Mutations in an antibody Fv directed at ribosomal protein bL21

The site on large ribosomal subunit protein bL21 posed a problem of mixed chemistry. Its strands and loops placed acidic side chains among valines, threonines and arginines, so a binder had to cover nonpolar surface without stranding charged groups away from water. No assay was performed, and all structures and effects on binding were computed predictions.

Target sequence: MFAVIEANGKQIRVQEGDVLRLDRVTGGADQEVVFDRVLFAHDGNDFLAGSPLVQNATVTARILRQAKGRKVMVFHYKPKKRIRKRYGHRQPVTELRIEKIALS

Starting Fv: VH: QVQLVESGGGSVQPGRSLRLSCEASGFTYNYGTMHWVRQPPGKGLEWVSSIRSSRDSTAYADSVKGRFTISRDNARNSLYLQMNSLRLEDTAFYYCAKMVITVSDDNKVDIYWGQGTLVTVSS VL: QSVLTQPPSASGTPGQRVTISCSGSSSNTDDGFVYWYQQLPGTAPKLLIYRDNNRASGVPDRFSGSRSGTSASLAISGLRSEDEADYYCAATDESNSLYYVFGTGTKVTVL

Predicted complex (target, then binder):
Amino acid sequence: MFAVIEANGKQIRVQEGDVLRLDRVTGGADQEVVFDRVLFAHDGNDFLAGSPLVQNATVTARILRQAKGRKVMVFHYKPKKRIRKRYGHRQPVTELRIEKIALS
Amino acid sequence: QVQLVESGGGSVQPGRSLRLSCEASGFTYNYGTMHWVRQPPGKGLEWVSSIRSSRDSTAYADSVKGRFTISRDNARNSLYLQMNSLRLEDTAFYYCAKMVITVSDDNKVDIYWGQGTLVTVSS
Amino acid sequence: QSVLTQPPSASGTPGQRVTISCSGSSSNTDDGFVYWYQQLPGTAPKLLIYRDNNRASGVPDRFSGSRSGTSASLAISGLRSEDEADYYCAATDESNSLYYVFGTGTKVTVL
């Protein structure tokens, strides 16, 4: 059984137990969240295609942790001193585990 | 049709116990943080307790800590509040609420409320 | 110790704009989100605004929320007689999201 969900403008194939890393999702560890935009699903026997969404389909997940993403380095040039100042900047990332795919 | 229905309210004397229940129906899943919120007649809202579906993540208002116990049954989609050592100031309507966060819809928050059940503590 | 302070009342005539403040300590509102609820007489509360400035489903756009530092505000524009109700702010800690505090409540009267 798997589903394809739409989140943050992306299409993501998921199965129960998968761990996702998404742009910041509000909530603390152990917080439950829902994905209600299911584009496709396969229940083990039959394929369900959305038009555009699969009816009565939801995917539930649980926040594992709030983390920092990949470090992005920014150079800041100061001409008079010829010093390059480097900034470490990390985007917020939320790690989630897929708990259940409910297809009605 | 999502619905929350509280039960177990009633009149009791100080020092006694009551157990409130809340039955949730119409959800396609049994996750979501659940809450008890109370309101003394003619007064404001007061948060009482919260529980996540893990059942180990709980929180209590200072006014009830050590006396009240929140619990839930995820298979039945039910929420409970065991209220021990009741006091006059515990007299209130008790509301059950469920909070759902939808990631696909830009972290949209929906909060569902029951109708409330009255607890009266009087000598 | 968490405290969210609201004015006890506010009033306006039909068509006016009414603003309700919600003030907390820096530890309560600095890292969390503010919610706003409407409670009509004899009913359960209804969510109006979540996470500072987002309208809940079915809430008219004449309701708006804003936040500046440790203060939050609910504005009701185009005031109508059906807006006569009690209004509560609430806050939660972002990192825990299990602890909630309600504000003291504001009774809005339509004159």

Heavy- and light-chain residues carry the prefixes H: and L:, and target residues carry none. Numbering is sequential along each chain and follows no antibody convention. Each mutant was made from, and compared with, the template, meaning the best design up to that point.

Initially, heavy-chain loop CDR-H3 lay along a target strand, with H:I101 and H:V103 hydrogen-bonded to V34 through the backbone. CDR-H1 and CDR-H2 met D30, Q31 and E32, while the light chain reached R24 and T26.

Mutant 1. H:S53R was evaluated, and this binder was predicted to bind about as strongly as the template. The CDR-H2 serine had hydrogen-bonded to E32 and R62. Arginine instead lay against E32 and formed a salt bridge with it. The new charge pair apparently just repaid the lost hydrogen bonds, and the mutation was not retained.

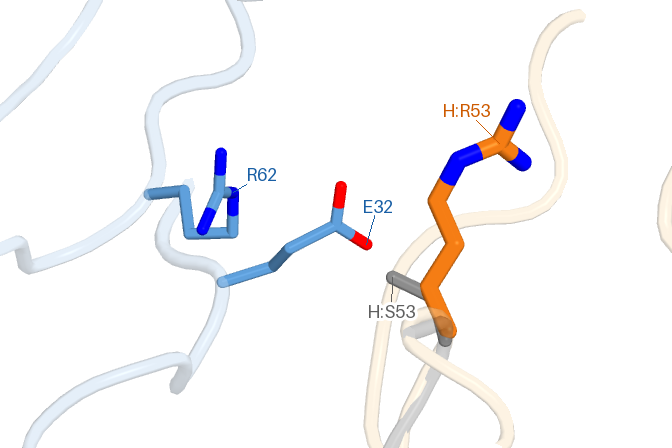
H:S53R near E32 and R62, with the old side chain in gray, the new one in orange and target residues in blue. The close-ups each come from a single predicted structure, whose polar contacts are dashed; a bond that most other predictions lack is treated as absent in the text.

Mutant 2. The H:G32D variant's predicted affinity sank far below the template's. The CDR-H1 glycine had only grazed E32, whereas aspartate made a backbone hydrogen bond to it. That contact did not explain the loss. Plausibly, the loop had little room for a side chain here, and an acid beside E32 added repulsion.

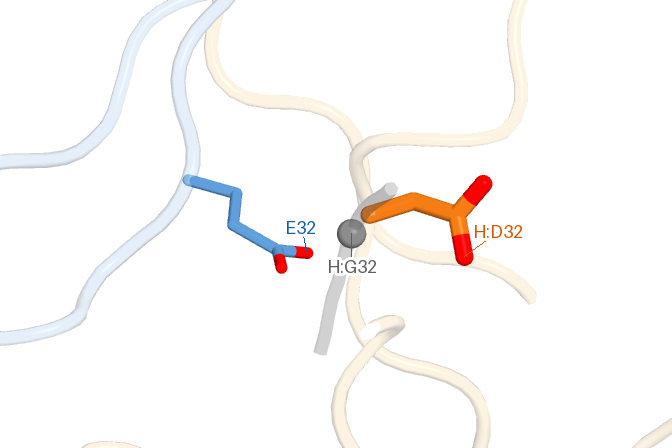
H:G32D beside target residue E32.

Mutant 3. With H:R52Q, H:S53R and H:V103M engineered in, the binder was expected to be a looser partner. Glutamine 52 still touched D30 but lacked the arginine's hydrogen bonds to Q31 and the D30 backbone. H:R53 now met D30 and R62 rather than E32. Methionine preserved the valine's contacts with V25, V33, V34 and F35. The binder shifted, gaining CDR-H1 hydrogen bonds but losing the bond from H:S57 to D30 and the contact of L:F33 with T26. Disruption of CDR-H2 was a possible cause, although no mutation could be singled out.

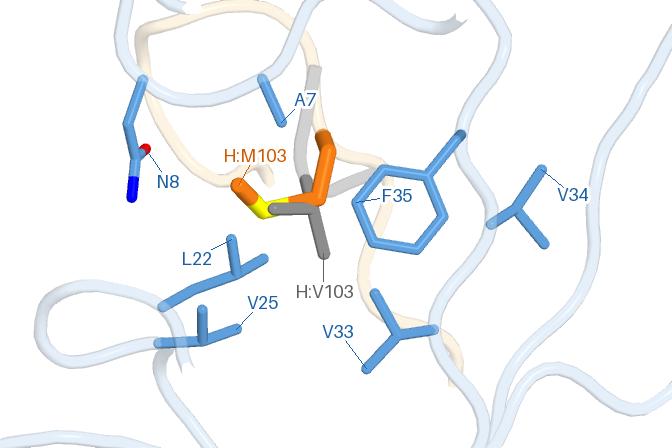
H:V103M among target residues including V25, V33, V34 and F35.

Mutant 4. The model suggested that H:Y31N, H:T33V and H:I101Q together left affinity lower. Asparagine 31 hydrogen-bonded to E32 but lost the tyrosine's contact with E99, and valine 33 lost the threonine's faint touch on Q31 and E32. Glutamine 101 kept its hold on V33 and V34, exchanging contact with Q31 for a bond to the T26 backbone. H:S104 gained a bond to D36, while H:R52 released Q31 and H:S57 released D30. The new polar contacts apparently failed to offset these losses.

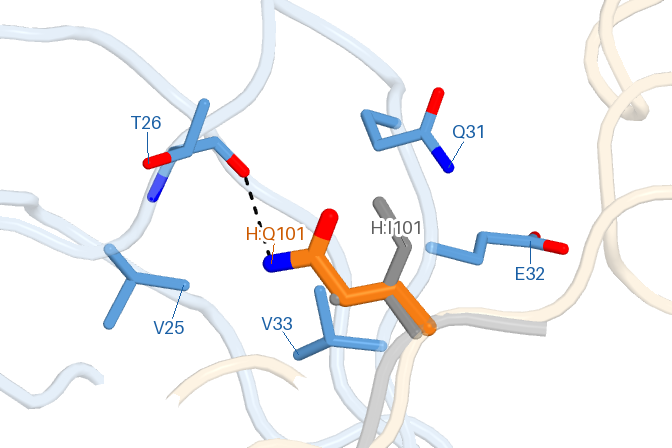
H:I101Q with T26, Q31 and V33 among its target neighbors.

Mutant 5. With H:S53T, H:I101Y and H:S104H in place, the binder roughly matched the template in predicted affinity. Threonine 53 still bonded to E32, though not to R62, and tyrosine 101 reproduced the isoleucine's contacts. Histidine 104 bonded to D36 and rested against R37, where serine had made no lasting contact. L:D31 gained a salt bridge with R24, but the bonds from H:R52 to Q31 and H:S57 to D30 disappeared. Gains and losses seemed to cancel, and the template was kept.

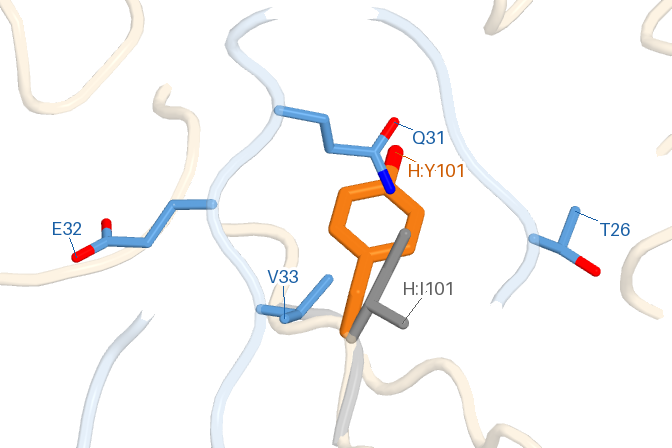
H:I101Y alongside T26, Q31, E32 and V33.

Mutant 6. The combination of H:S57A, H:I101L and L:S97P was predicted to bind more weakly than the template. Alanine removed the hydroxyl that had bonded to D30. Leucine behaved like isoleucine, and the CDR-L3 proline pressed against Q31, which serine had only brushed. The binder moved, with H:S104 gaining a bond to D36 and H:R52 losing its bond to Q31. Poorer hydrogen bonding around D30 and Q31 may have contributed.

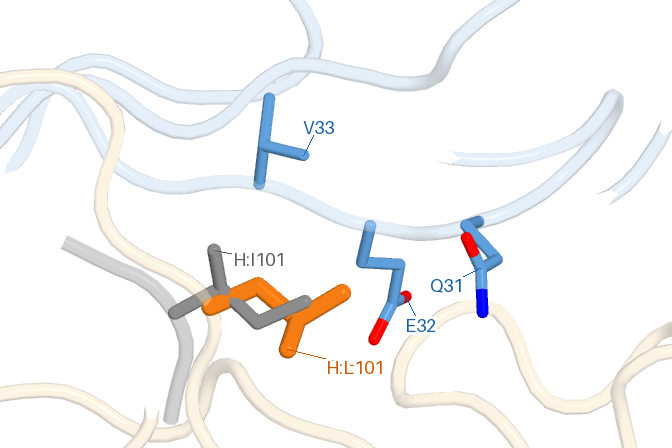
H:I101L near Q31, E32 and V33, with the old binder superimposed on the new pose.

Mutant 7. For the variant carrying H:S54T, H:I101Y and H:S104T, computed affinity fell below the template's. Threonine 54 gave up the serine's bond to D30 for a bond to R62 and contact with E99. Tyrosine again preserved the contacts at position 101, while threonine 104 reached A7, F35 and R37 and bonded to D36. H:R52 and H:S57 lost Q31 and D30, respectively. Compared with mutant 5, CDR-H2 had surrendered more of its grip on this pair, which may have outweighed the added contacts.

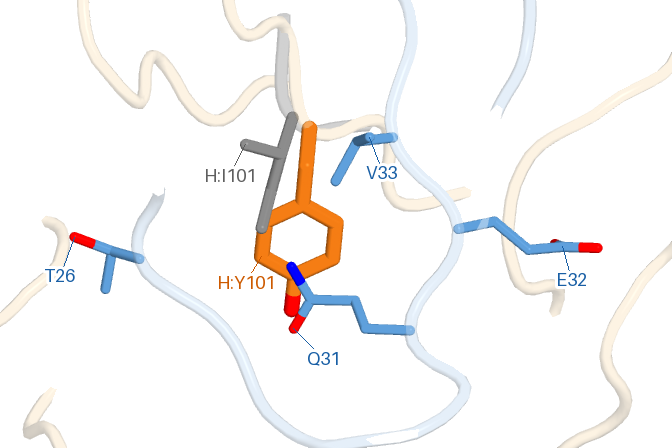
H:I101Y and the neighboring target residues T26, Q31, E32 and V33.

Mutant 8. Introducing H:T33S, H:I101Y and L:E94A was expected to make the binder a much looser partner. The complex could not be modelled reliably, so its contacts were unknown. Alanine could not sustain the template's salt bridge from L:E94 to R24, and serine removed a methyl group near Q31 and E32. Because H:I101Y had been tolerated in mutant 5, the other mutations were likelier causes, but they were not separated.

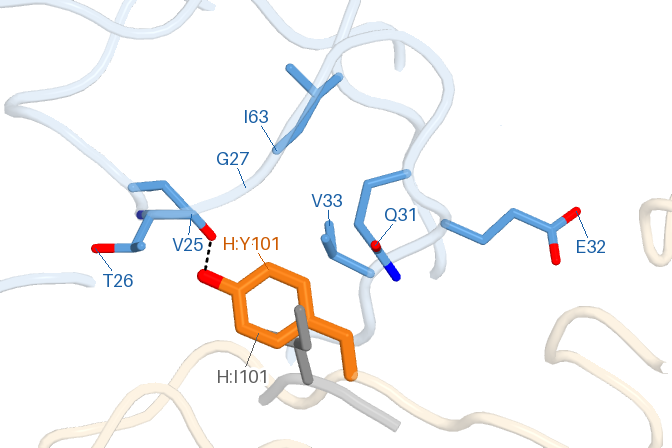
H:I101Y shown with target residues including V25, T26, Q31 and V33.

Mutant 9. Modelling indicated that H:Y29N, H:S53T and H:S104D left affinity lower. Asparagine 29 traded the tyrosine's contact with V34 for a hydrogen bond to T58, and threonine 53 held E32 but not R62. Aspartate 104 bonded to the backbone of D36 and R37, bringing its charge close to the D36 carboxylate. H:R52 again lost Q31, and H:S57 lost D30. Repulsion and reduced nonpolar contact were both plausible costs.

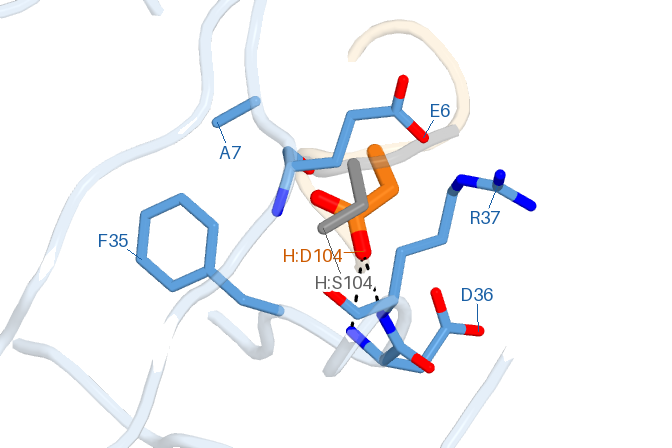
H:S104D near E6, A7, F35, D36 and R37.

Mutant 10. With H:S104G in place, the binder outperformed the template in predicted affinity. Serine had made no lasting target contact, and glycine only skimmed E6, A7, N8, D36 and R37, but the whole binder settled differently. H:K98 formed a salt bridge with E32, H:M99 made a backbone hydrogen bond to Q31, and H:Y29 moved against E32. In exchange, H:Y31 left E32 and T60, and H:R52 lost its bond to Q31. Glycine's small size and backbone freedom probably let CDR-H3 fit the strand better. This mutant became the template.

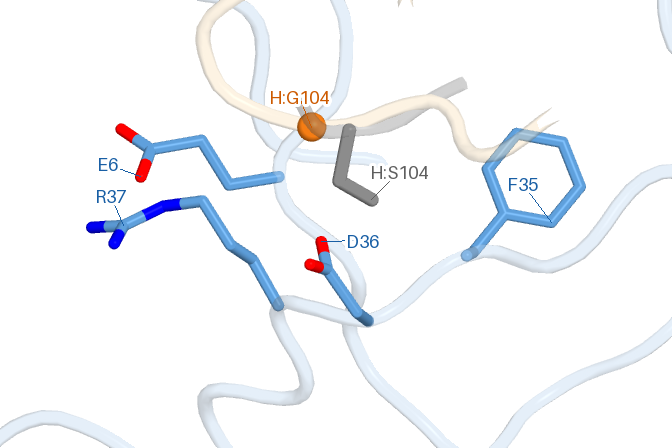
H:S104G near E6, F35, D36 and R37.

Mutant 11. H:T33V was evaluated on the new template and was predicted to bind more weakly. Threonine had lain loosely beside A29 and D30, whereas valine sat against D30. Since these side chains are similar in size, the likely cost was a methyl group replacing a hydroxyl beside a carboxylate. The mutation was dropped.

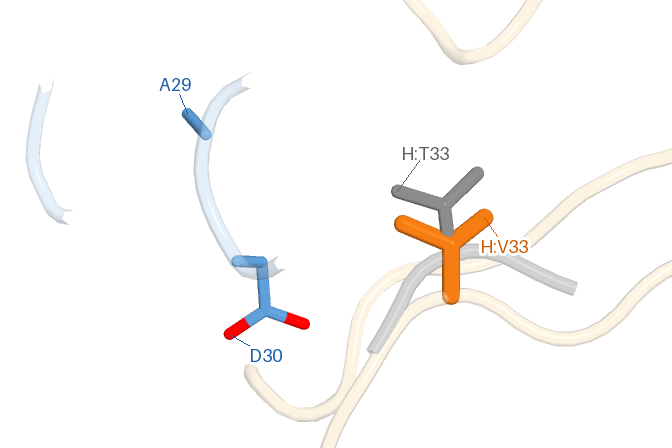
H:T33V beside A29 and D30.

Mutant 12. The expected affinity of the H:Y29W, H:Y31R and L:S97I variant dropped below the template's. Tyrosine 29 had spanned E32, T60, A61 and E99 and bonded to the A61 backbone, but tryptophan retained only E32. Arginine 31 lost the tyrosine's contact with R62 and merely grazed E32. Isoleucine 97 touched Q31 but could not replace the serine's bond to the G28 backbone. H:M99 also lost Q31, and H:I101 lost T26. The larger or charged replacements appeared to fit this surface less well.

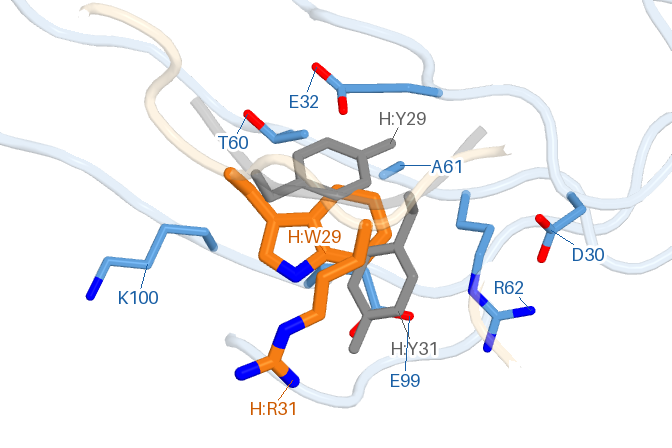
H:Y29W and H:Y31R facing target residues including E32, T60, A61, R62 and E99.

Mutant 13. With H:I101V, H:V103I and H:N107E engineered into CDR-H3, the binder was predicted to be a tighter partner. Valine 101 kept contact with T26 and Q31 and backbone bonds to E32 and V34. Isoleucine 103 kept A7, V25 and F35 and backbone bonds to V34 and D36, but no longer touched V33. Where asparagine 107 had made only glancing contacts, glutamate hydrogen-bonded to the side chain and backbone of T26. H:Y31 returned to E32 and T60 in place of H:Y29, H:T33 bonded to D30, and L:R51 lost its bond to T26. The glutamate offered the clearest explanation, but was not tested alone. All three mutations entered the template.

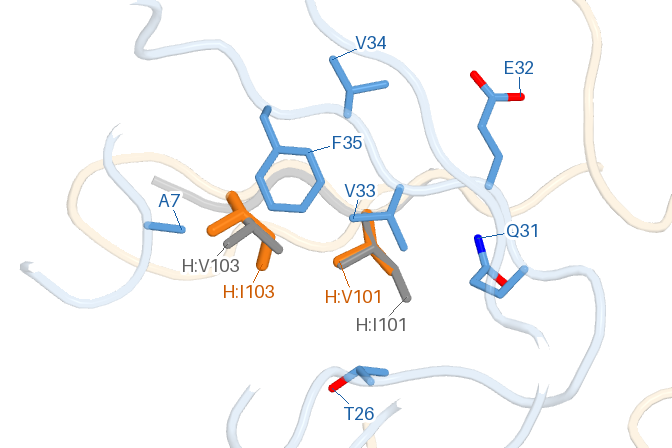
H:V103I and H:I101V against target residues including A7, T26, Q31, V34 and F35.

Mutant 14. The calculations indicated that H:T33E, H:K98S and H:D105Y left affinity far lower. Glutamate 33 lost the threonine's hydrogen bonds to D30. Serine 98 abolished the salt bridge with E32, and tyrosine 105 replaced the salt bridge with R37 by simple contact with E6 and R37. The binder shifted, and despite new contacts from H:Y29 and H:R52, H:Y31 lost E32, T60 and E99. Broken charge complementarity probably drove the decline.

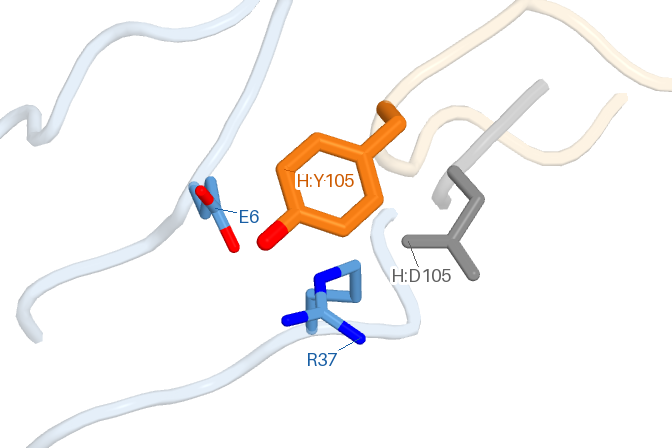
H:D105Y near E6 and R37.

Mutant 15. With H:G32L, H:T33R and H:G104A in place, the binder fell well short of the template in predicted affinity. No dependable binding arrangement emerged. Both glycines had lain close to the target, position 32 by D30 and E32 and position 104 by E6, D36 and R37, while threonine 33 had bonded to D30. Every mutation added bulk, so crowding was a reasonable but unconfirmed explanation.

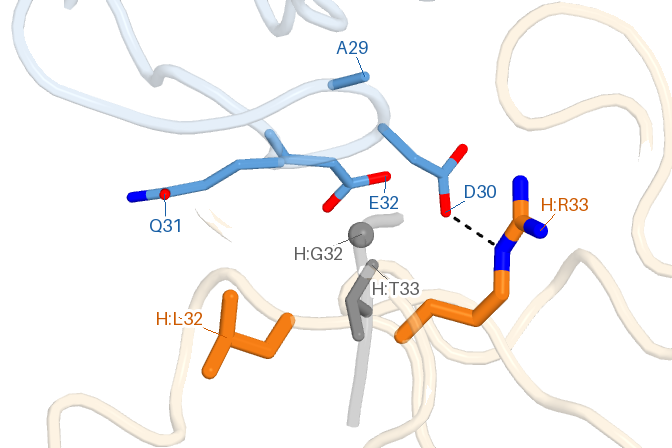
H:T33R and H:G32L near A29, D30, Q31 and E32.

The best design overall was mutant 13, carrying H:I101V, H:V103I, H:S104G and H:N107E. It was predicted to bind far better than the starting Fv, and its interface was modelled with confidence.

Final Fv: VH: QVQLVESGGGSVQPGRSLRLSCEASGFTYNYGTMHWVRQPPGKGLEWVSSIRSSRDSTAYADSVKGRFTISRDNARNSLYLQMNSLRLEDTAFYYCAKMVVTIGDDEKVDIYWGQGTLVTVSS VL: QSVLTQPPSASGTPGQRVTISCSGSSSNTDDGFVYWYQQLPGTAPKLLIYRDNNRASGVPDRFSGSRSGTSASLAISGLRSEDEADYYCAATDESNSLYYVFGTGTKVTVL

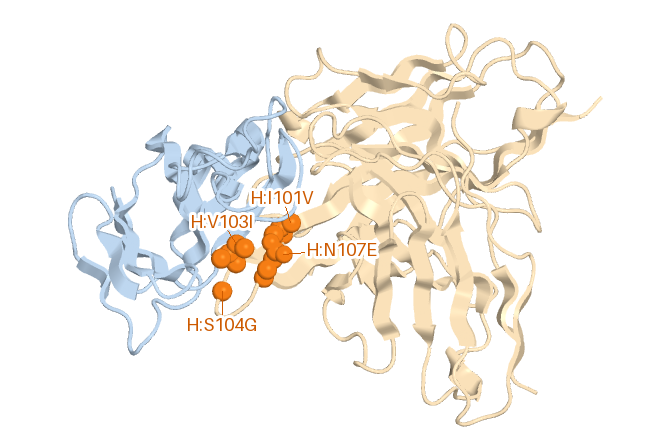
The final complex, with the target in pale blue, the binder in pale orange and side chains that differ from the start as orange spheres.

The predictions favored a binder whose CDR-H3 paired with the target backbone at E32, V34 and D36. The best design did this with branched nonpolar residues at H:101, against T26 and Q31, and H:103, against A7, V25 and F35. Glycine at H:104 was the only change shown to help by itself. Around this core, the favored design placed lysine at H:98 opposite E32, aspartate at H:105 opposite R37 and glutamate at H:107 on T26. It also kept a hydroxyl at H:33 for D30, glycine at H:32, and tyrosines at H:29 and H:31, with the light chain covering R24 and the loop from T26 to A29. The predictions argued against an acid at H:32, valine at H:33, and combinations that enlarged the glycines or removed salt bridges. Extra side-chain contacts were no guarantee of a predicted gain, particularly when existing ones were displaced.